Researcher: The site on this target, the symmetrical bis(5'-nucleosyl)-tetraphosphatase from Cardiobacterium, mixes greasy side chains with charged ones and exposed backbone. How does a nanobody cover the nonpolar patches while satisfying the polar groups between them?

The target sequence is: MAILAIGDVHGHYEALLRLLDKAGYGDGDELWFVGDLVNRGPDSAGVLRFVHGLARKRVVLGNHDFSILVQAQRFPGNKLQASTLEVLQADDGEELIDGLRKFPLLYADTRLQTVMSHAGLFPQWSLEQGQAASAAVSAQLRGSGYRDFLREIFGNLPNQWSSELRGMDYWRFAVNAFCRMRYLNEDGSLNLEAKDKPKKTKGLQPWFSVAQTCGWRQLFGHWASLGLRTEGNIVCLDGGYAWGGQLAAYDVENRRLAATLSAK

The starting nanobody is: QVQLQESGGGLVQAGGSLRLSCAASGSISKIAATGWYRQAPGKEREFVAGILRNGRTDYADSVKGRFTISRDNDTVYLQMNSLKPEDTAVYYCAALEPNYSNDGYVTEYWGQGTQVTVSS

Computed backbone of the complex, before any changes:
């Protein structure tokens, strides 16, 4: 039985199925998803139905998954994603959204000494601090106040970590770290504006280039311009399929790509 | 092509009511949502209320409890009660069509707008 970790799917349900066939996925295998299941591709509802129907899965939320959760609460004045309307119009749309909001921001596998998050585990956090932050956000997403939480969660600040962060400040920092992180400023705070690959971004540090408090292998996505990459214990699975790159299935136990699918 | 015709605007005293209508015509089979937006002078356009094809509704916080959006056939209504001077704006109807070629953003079709003026 294999464990296959899947890069950012972005609503490309047909491509996901072809990737899994190419990887030899079958009954008894387990799928891990680094998040960004939805948006940009034409069948976010299909991806969600497939993921919700899996018996053996681990899923973490990405920034686009959060975006559809937020947009489902109210329509913004612009930049509404087509997949928000497609999911909400489906007969099972509310169930798909309810299932999506219940996924965590971090998964930790002790046997494999591996953590998975959409953007990465914030370098200053121990595993225990990351698990606590993910649990705190999940409690909000699973609680009766989740609509108010989603209405207020978006924002770029605070971007500097402090053990004194509380409430919305703590939750917003955690969501930004788990879902949007790429670069850190020199003082270790989040830089949420720079999105280019490292060789084009002077004066900023890729989050994985600084000392990591947690020493476990990290599987993540989010950073399409970084691309499919392994650097020590850091494994980026976002090949940028939604932008003409690749969709990847990674064999977690054997530490190698099992399959890729080019968007062509 | 989708065409939207708003009606029902006008002048009303604070505390009064108006009912806006947005009649849609043309290639409307792909429209997934219809909404009302408003723009006061010197301000950016803001969301007021929306209704999905499946009947789900949503409202801006500033109008909840006072405004009700509804649909009858191809016409979407906005019932505006307990109007305040702050509600004075041009109200636009918009129809939203999913469009995966537009970077994943919806295609927006807009009406011409109808003026609502609430005097104190």
């Amino acid at each position: 039985m294999a464990i296959l970790a899947i890069g950012d799917v972005h609503g490309h349900y047909e491509a996901l199925l072809r990737l899994l066939d190419k990887a030899g996925y079958g009954d008894g295998d387990e799928l891990w998803f680094v998040g960004d299941l939805v948006n940009r591709g034409p069948d976010s509802a299909g991806v969600l139905r497939f993921v919700h129907g899996l018996a053996r899965k681990r899923v973490v939320l990405g920034n686009h998954d959060f975006s559809i959760l937020v947009q489902a609460q109210r329509f913004p004045g612009n930049k509404l994603q087509a997949s928000t309307l497609e999911v909400l119009q489906a007969d099972d749309g509310e169930e798909l959204i309810d299932g999506l909001r219940k996924f965590p921001l971090l998964y930790a596998d002790t046997r494999l000494q591996t953590v998975m998050s959409h953007a990465g585990l914030f370098p200053q956090w121990s595993l225990e601090q990351g698990q606590a932050a993910s649990a705190a956000v999940s409690a909000q997403l699973r609680g009766s106040g989740y609509r108010d939480f989603l209405r207020e969660i978006f924002g770029n600040l605070p971007n500097q970590w402090s053990s004194e962060l509380r409430g919305m400040d703590y939750w917003r920092f955690a969501v930004n770290a788990f879902c949007r992180m790429r670069y850190l400023n020199e003082d270790g705070s989040l830089n949420l504006e720079a999105k280019d690959k490292p060789k084009k971004t002077k004066g900023l540090q890729p989050w994985f280039s600084v000392a990591q408090t947690c020493g476990w292998r990290q599987l993540f996505g989010h950073w399409a311009s970084l691309g499919l990459r392994t650097e020590g214990n850091i494994v980026c699975l976002d090949g940028g399929y939604a932008w003409g790159g690749q969709l990847a299935a990674y064999d977690v136990e054997n530490r190698r790509l099992a399959a890729t699918l080019s968007a062509k | 092509q989708v065409q939207l015709q708003e009606s029902g605007g006008g002048l009303v005293q604070a505390g009064g009511s108006l009912r806006l209508s947005c009649a849609a015509s043309g290639s409307i089979s792909k429209i997934a949502a219809t909404g009302w937006y408003r723009q006061a002078p010197g301000k950016e356009r803001e969301f007021v209320a929306g209704i999905l094809r499946n009947g789900r509704t949503d409202y801006a916080d500033s109008v909840k409890g006072r405004f009700t959006i509804s649909r009858d056939n191809d016409t979407v209504y906005l019932q505006m009660n307990s109007l305040k001077p702050e509600d004075t704006a041009v109200y636009y109807c918009a129809a939203l069509e999913p469009n995966y070629s537009n970077d994943g953003y919806v295609t927006e079709y807009w009406g011409q707008g109808t003026q609502v003026t609430v005097s104190s």

Modeller: Every structure and change in binding here comes from computation, not laboratory measurement. Numbering runs sequentially along each chain rather than by an antibody scheme, and mutations are always in the binder.

Researcher: Take Arg53→Asn/Asn54→Leu/Leu96→Tyr. In CDR2, Arg53 grazes target Gln89, while Asn54 packs on it and hydrogen-bonds to it and to the target's Leu88 backbone. Leu96 in CDR3 skims target Leu80 and Leu85. True or false: predicted binding changes very little.

Modeller: False; it deteriorates. Leu54 still rests on Gln89 but makes neither hydrogen bond, Asn53 has no stable contact, and Tyr96 only brushes the target. The lost bonds are a plausible cause, though the mutations are not separated.

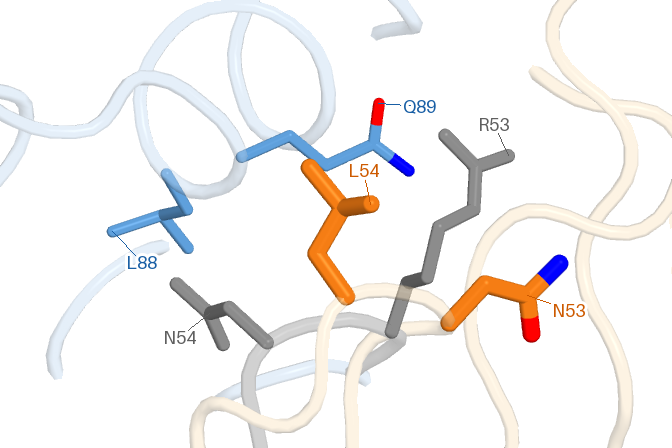
Asn54→Leu and Arg53→Asn beside target Leu88 and Gln89, with old side chains gray, new ones orange and target residues blue. Throughout, dashed lines are the polar contacts of just the one model drawn; the text follows the consensus of the predictions, so the two can differ.

Researcher: Rate Asn54→Tyr/Tyr59→Lys/Tyr100→Phe. Besides Asn54, this changes Tyr59 in CDR2, which grazes target Arg74, and Tyr100 in CDR3, which packs on target Gly41, Pro42, Ala82 and Ser83.

Modeller: Harmful, by prediction. Phe100 occupies much the same patch, and Lys59 finds no lasting partner. Tyr54 lies against target Gln89 and Ala90 without asparagine's hydrogen bonds, and binder Arg56 loses its bond to target Ala72. Extra packing may not repay those losses.

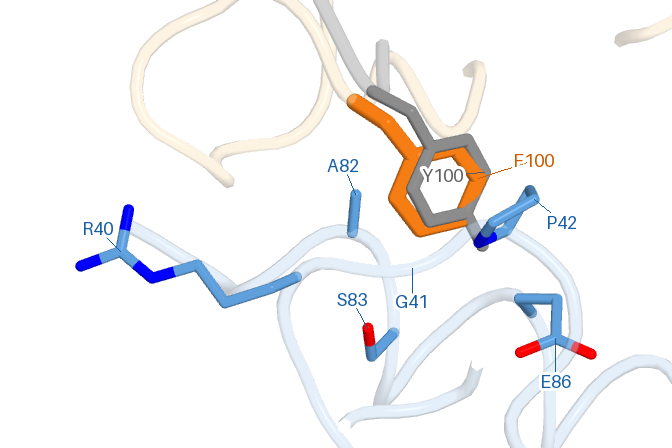
Tyr100→Phe near target Gly41, Pro42, Ala82, Ser83 and Glu86.

Researcher: Pro98 in CDR3 only brushes target Ala82. With Pro98→Gly, should we expect improvement?

Modeller: No, expect a steep decline, with no reliable pose. So light a contact does not explain that. Proline restricts the backbone and glycine frees it, so the ring probably holds CDR3 in shape.

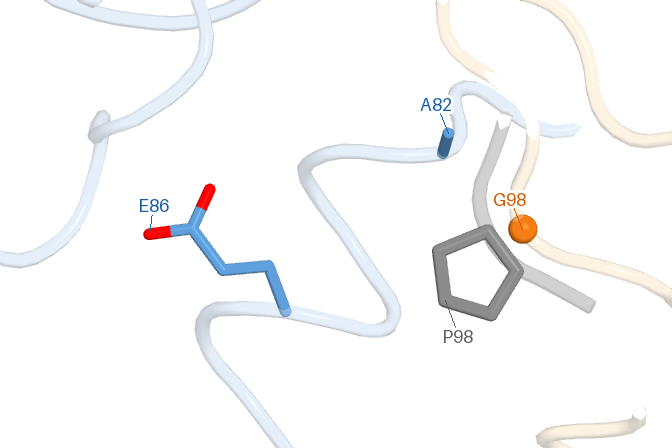
Pro98→Gly near target Ala82 and Glu86.

Researcher: Asp58 in CDR2 packs on target Phe75 and hydrogen-bonds to its backbone. Which way, if any, would Asp58→Pro/Tyr100→Asp move binding?

Modeller: Sharply downward in the prediction, leaving no trustworthy pose. Proline could distort the strand, while aspartate replaces a packing ring with a charge near target Glu86. Either could be responsible.

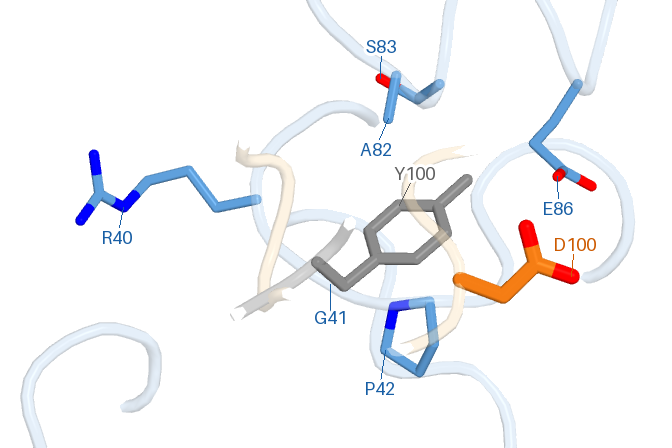
Tyr100→Asp, overlaid on the earlier design's pose, near target Arg40, Pro42, Ala82 and Glu86.

Researcher: Asn54→Ser keeps a polar group facing target Leu88 and Gln89. Does it bind less well than the current lead, still our starting design?

Modeller: Yes, far less well by prediction, and its placement becomes uncertain. This single mutation suggests polarity is not enough: serine is probably too short to bond where the amide does.

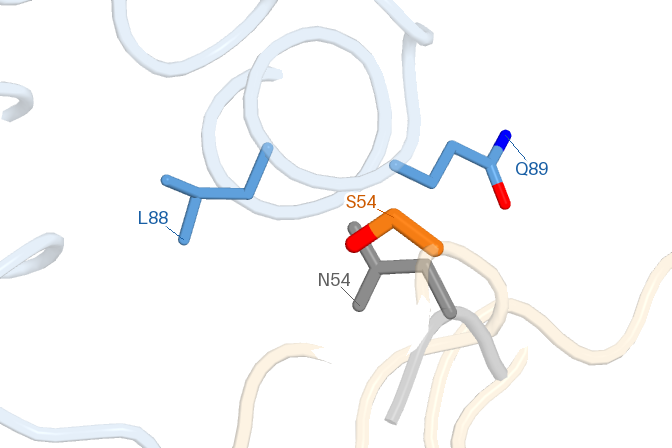
Asn54→Ser beside target Leu88 and Gln89.

Researcher: Arg56 in CDR2 bonds to the backbone of target Ala72, and Tyr100 covers the patch around target Pro42. Tell me whether Arg56→Lys/Tyr100→Gly improves affinity.

Modeller: No, predicted affinity drops. Lys56 bonds instead to the backbone of target Ala90 and Asp91, Gly100 holds no stable contact, and binder Asn54 loses its bond to target Leu88. The new bonds apparently cannot offset the missing ring and shifted CDR2.

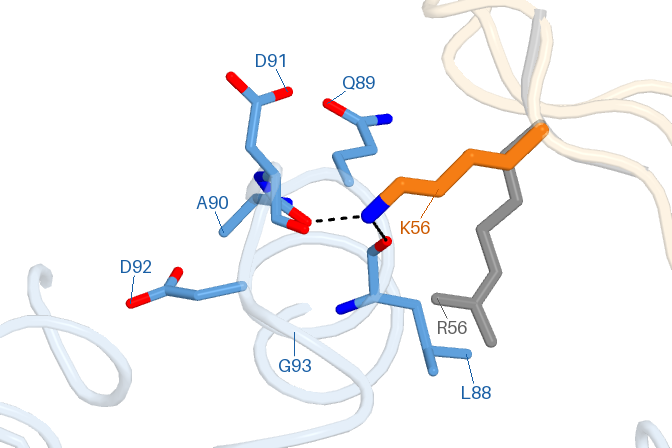
Arg56→Lys, with the old binder overlaid on the new pose, near target Ala90 and Asp91.

Researcher: Now Leu52→Tyr/Asp58→Trp, both in CDR2. Leu52 packs on target Phe75 and Leu88, and Asp58 holds Phe75. True or false: predicted binding hardly changes.

Modeller: False; it improves, and this becomes the current lead. Tyr52 spans target Pro76, Leu85, Leu88 and Gln89, while Trp58 lies along target Ala72 to Phe75. Binder Asn54 adds a bond to the target's Ala90 backbone, and binder Arg56 trades Ala72 for Glu94. Broader aromatic coverage likely outweighs the lost hydrogen bonds, though neither ring can be credited alone.

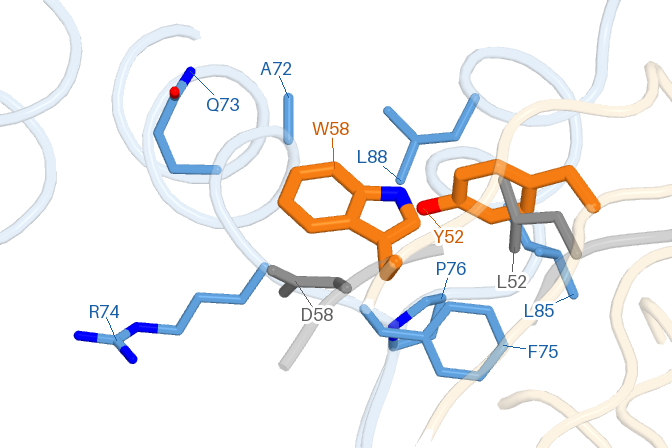
Leu52→Tyr and Asp58→Trp against target Ala72 to Pro76, Leu85 and Leu88.

Researcher: In CDR3, Gly104 and Val106 pair backbone to backbone with target Ala82 and Leu80 respectively, and Val106 packs on target Leu80 and Leu85. How do you rate Gly104→His/Val106→Gly?

Modeller: Most likely very harmful; the prediction gives no dependable pose. Histidine may crowd the close backbone pairing, while glycine removes valine's packing and loosens the loop.

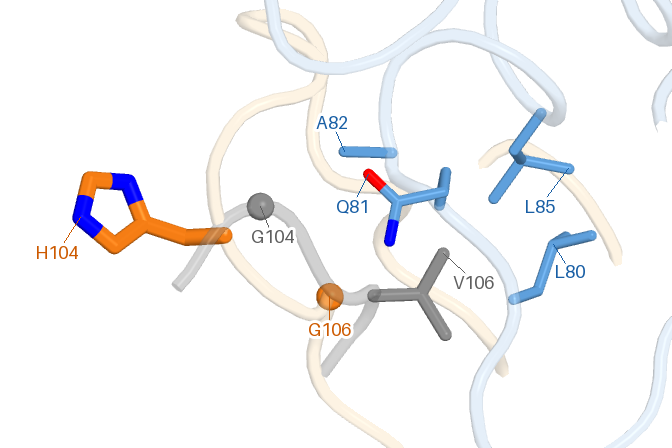
Val106→Gly and Gly104→His, overlaid on the earlier design's pose, beside target Leu80, Ala82 and Leu85.

Researcher: Tyr100 now packs on target Pro42, Ala82, Ser83 and Glu86. Should Tyr100→Phe alone improve the binder?

Modeller: No, expect no meaningful change, so the current lead stays. Phe100 keeps those contacts and adds target Gly41, while binder Trp58 and Pro98 slip off target Ala72 and Glu86 respectively. The hydroxyl seems dispensable.

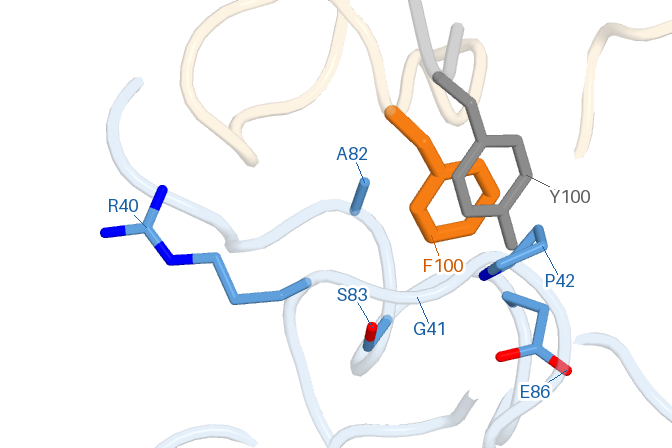
Tyr100→Phe among target Gly41, Pro42, Ala82, Ser83 and Glu86.

Researcher: Asn102 in CDR3 has no stable target contact. In what direction, if any, would Asn102→Asp move binding?

Modeller: Downward, as modelled. Asp102 has no stable contact either, so the contacts leave this unexplained.

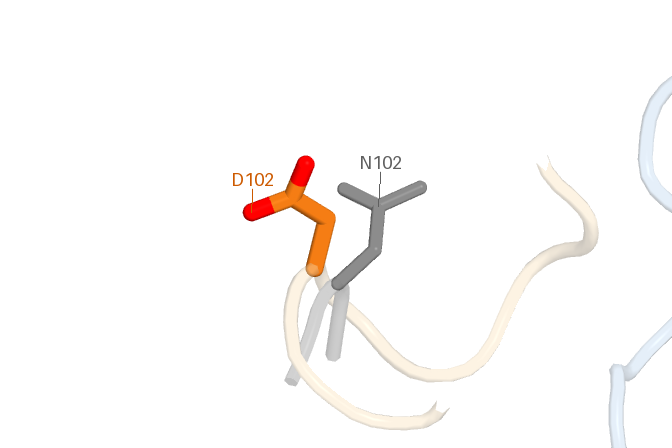
Asn102→Asp, with no target residue near enough to draw.

Researcher: Ile51 in CDR2 skims target Phe75, Asn54 bonds to the target backbone from Leu88 to Ala90, and Gly104 pairs with target Ala82. Does Ile51→Asn/Asn54→Asp/Gly104→Ser bind less well than the current lead?

Modeller: Yes, much less well in the prediction, with no credible pose. Aspartate cannot donate side-chain hydrogen bonds to backbone carbonyls, serine may crowd position 104, and losing isoleucine may unsettle CDR2. Their shares are unknown.

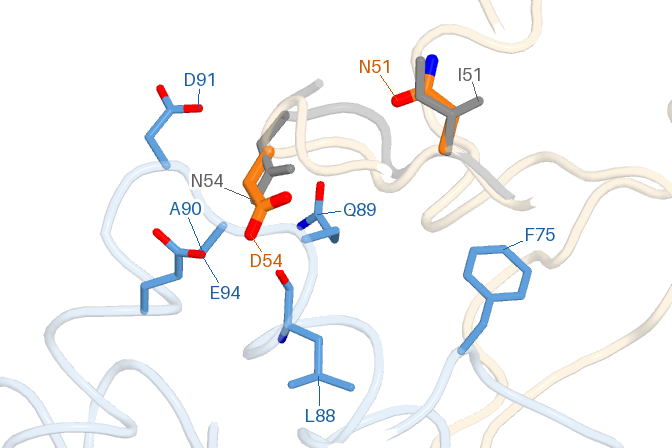
Asn54→Asp and Ile51→Asn, overlaid on the earlier design's pose, with target Phe75 and Leu88 to Asp91.

Researcher: In CDR3, Leu96 now packs on target Pro76, Glu97 grazes target Leu85, and Tyr100 sits by target Pro42. Does Leu96→Phe/Glu97→Ile/Tyr100→Phe raise affinity?

Modeller: Yes, predicted affinity improves, making this the current lead. Phe96 stays on Pro76, Ile97 only grazes Leu85, and Phe100 again adds target Gly41. Since Tyr100→Phe alone is neutral, the gain probably involves 96 or 97. A ring against proline, or one less charge beside leucine, could help, but the contacts do not settle it.

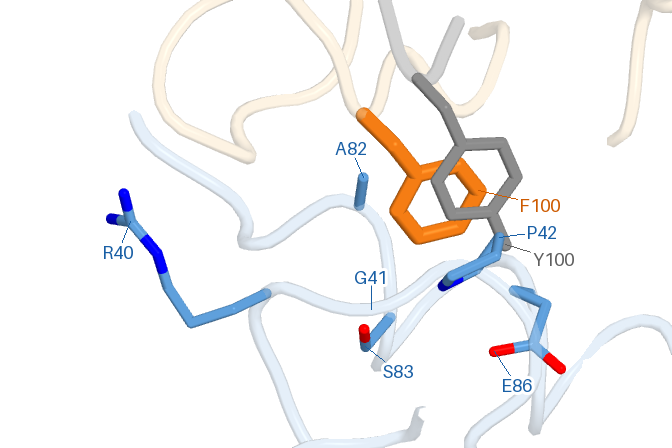
Tyr100→Phe beside target Gly41, Pro42, Ala82, Ser83 and Glu86.

Researcher: Try Asn102→Asp on this lead, where the asparagine still lacks a stable contact. True or false: predicted binding changes very little.

Modeller: True, and the mutation is not kept. Asp102 brushes target Arg40, which might offset its earlier cost. The same mutation can fare differently in another background.

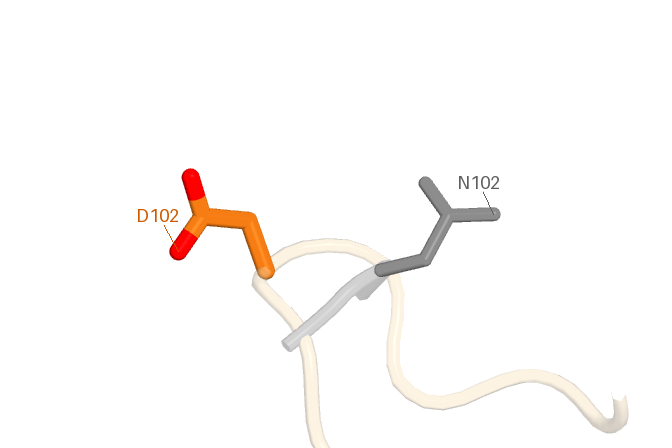
Asn102→Asp, with no target residue within drawing range.

Researcher: Ala32 in CDR1 packs on target Leu85 and Gln89. Rate Ala32→Gly.

Modeller: Beneficial, according to the prediction, and it becomes the current lead. Gly32 only skims those residues, so added contact is not the explanation. Removing the methyl may let neighbours such as binder Tyr52 settle better.

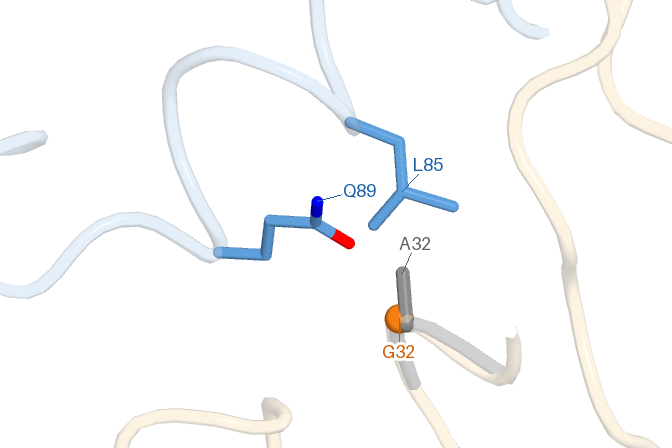
Ala32→Gly beside target Leu85 and Gln89.

Researcher: Which design is best overall?

Modeller: That one, carrying Ala32→Gly/Leu52→Tyr/Asp58→Trp/Leu96→Phe/Glu97→Ile/Tyr100→Phe. It is predicted to bind far better than the start, with a confidently modelled interface.

Its sequence is: QVQLQESGGGLVQAGGSLRLSCAASGSISKIGATGWYRQAPGKEREFVAGIYRNGRTWYADSVKGRFTISRDNDTVYLQMNSLKPEDTAVYYCAAFIPNFSNDGYVTEYWGQGTQVTVSS

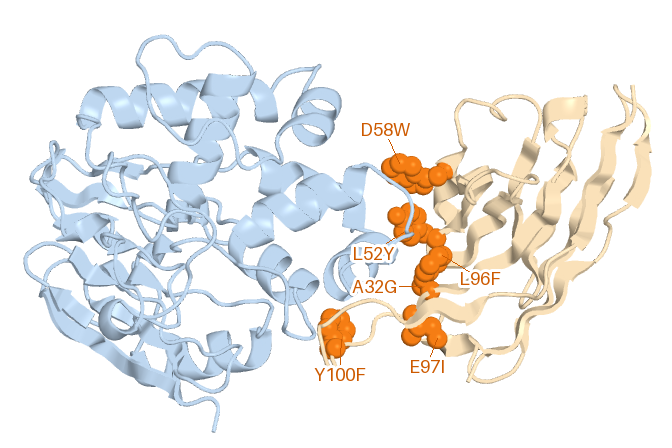
The final complex, with the target pale blue, the binder pale orange and side chains that differ from the start as orange spheres.

Researcher: So what does this target want from a binder?

Modeller: The predictions favor aromatic cover around target Phe75 and Pro76, supplied by binder Tyr52, Trp58 and Phe96 alongside framework Tyr37 and Phe47. Another ring at 100, tyrosine or phenylalanine, suits the patch by target Pro42 and Ala82. Polar anchors complete the interface: binder Asn54 bonds to the target's Leu88 and Ala90 backbone, binder Arg56 forms a salt bridge with target Glu94, and binder Gly104 and Val106 pair with the target's Ala82 and Leu80 backbone. The predictions also favor glycine over alanine at 32.

Avoid shortening Asn54 or swapping Pro98 for glycine, each very costly alone in the models. Other replacements at 54, removing the ring at 100, enlarging Gly104 and trimming Val106 also look risky, though they appear only in combinations. Aspartate at 102 offers no predicted gain.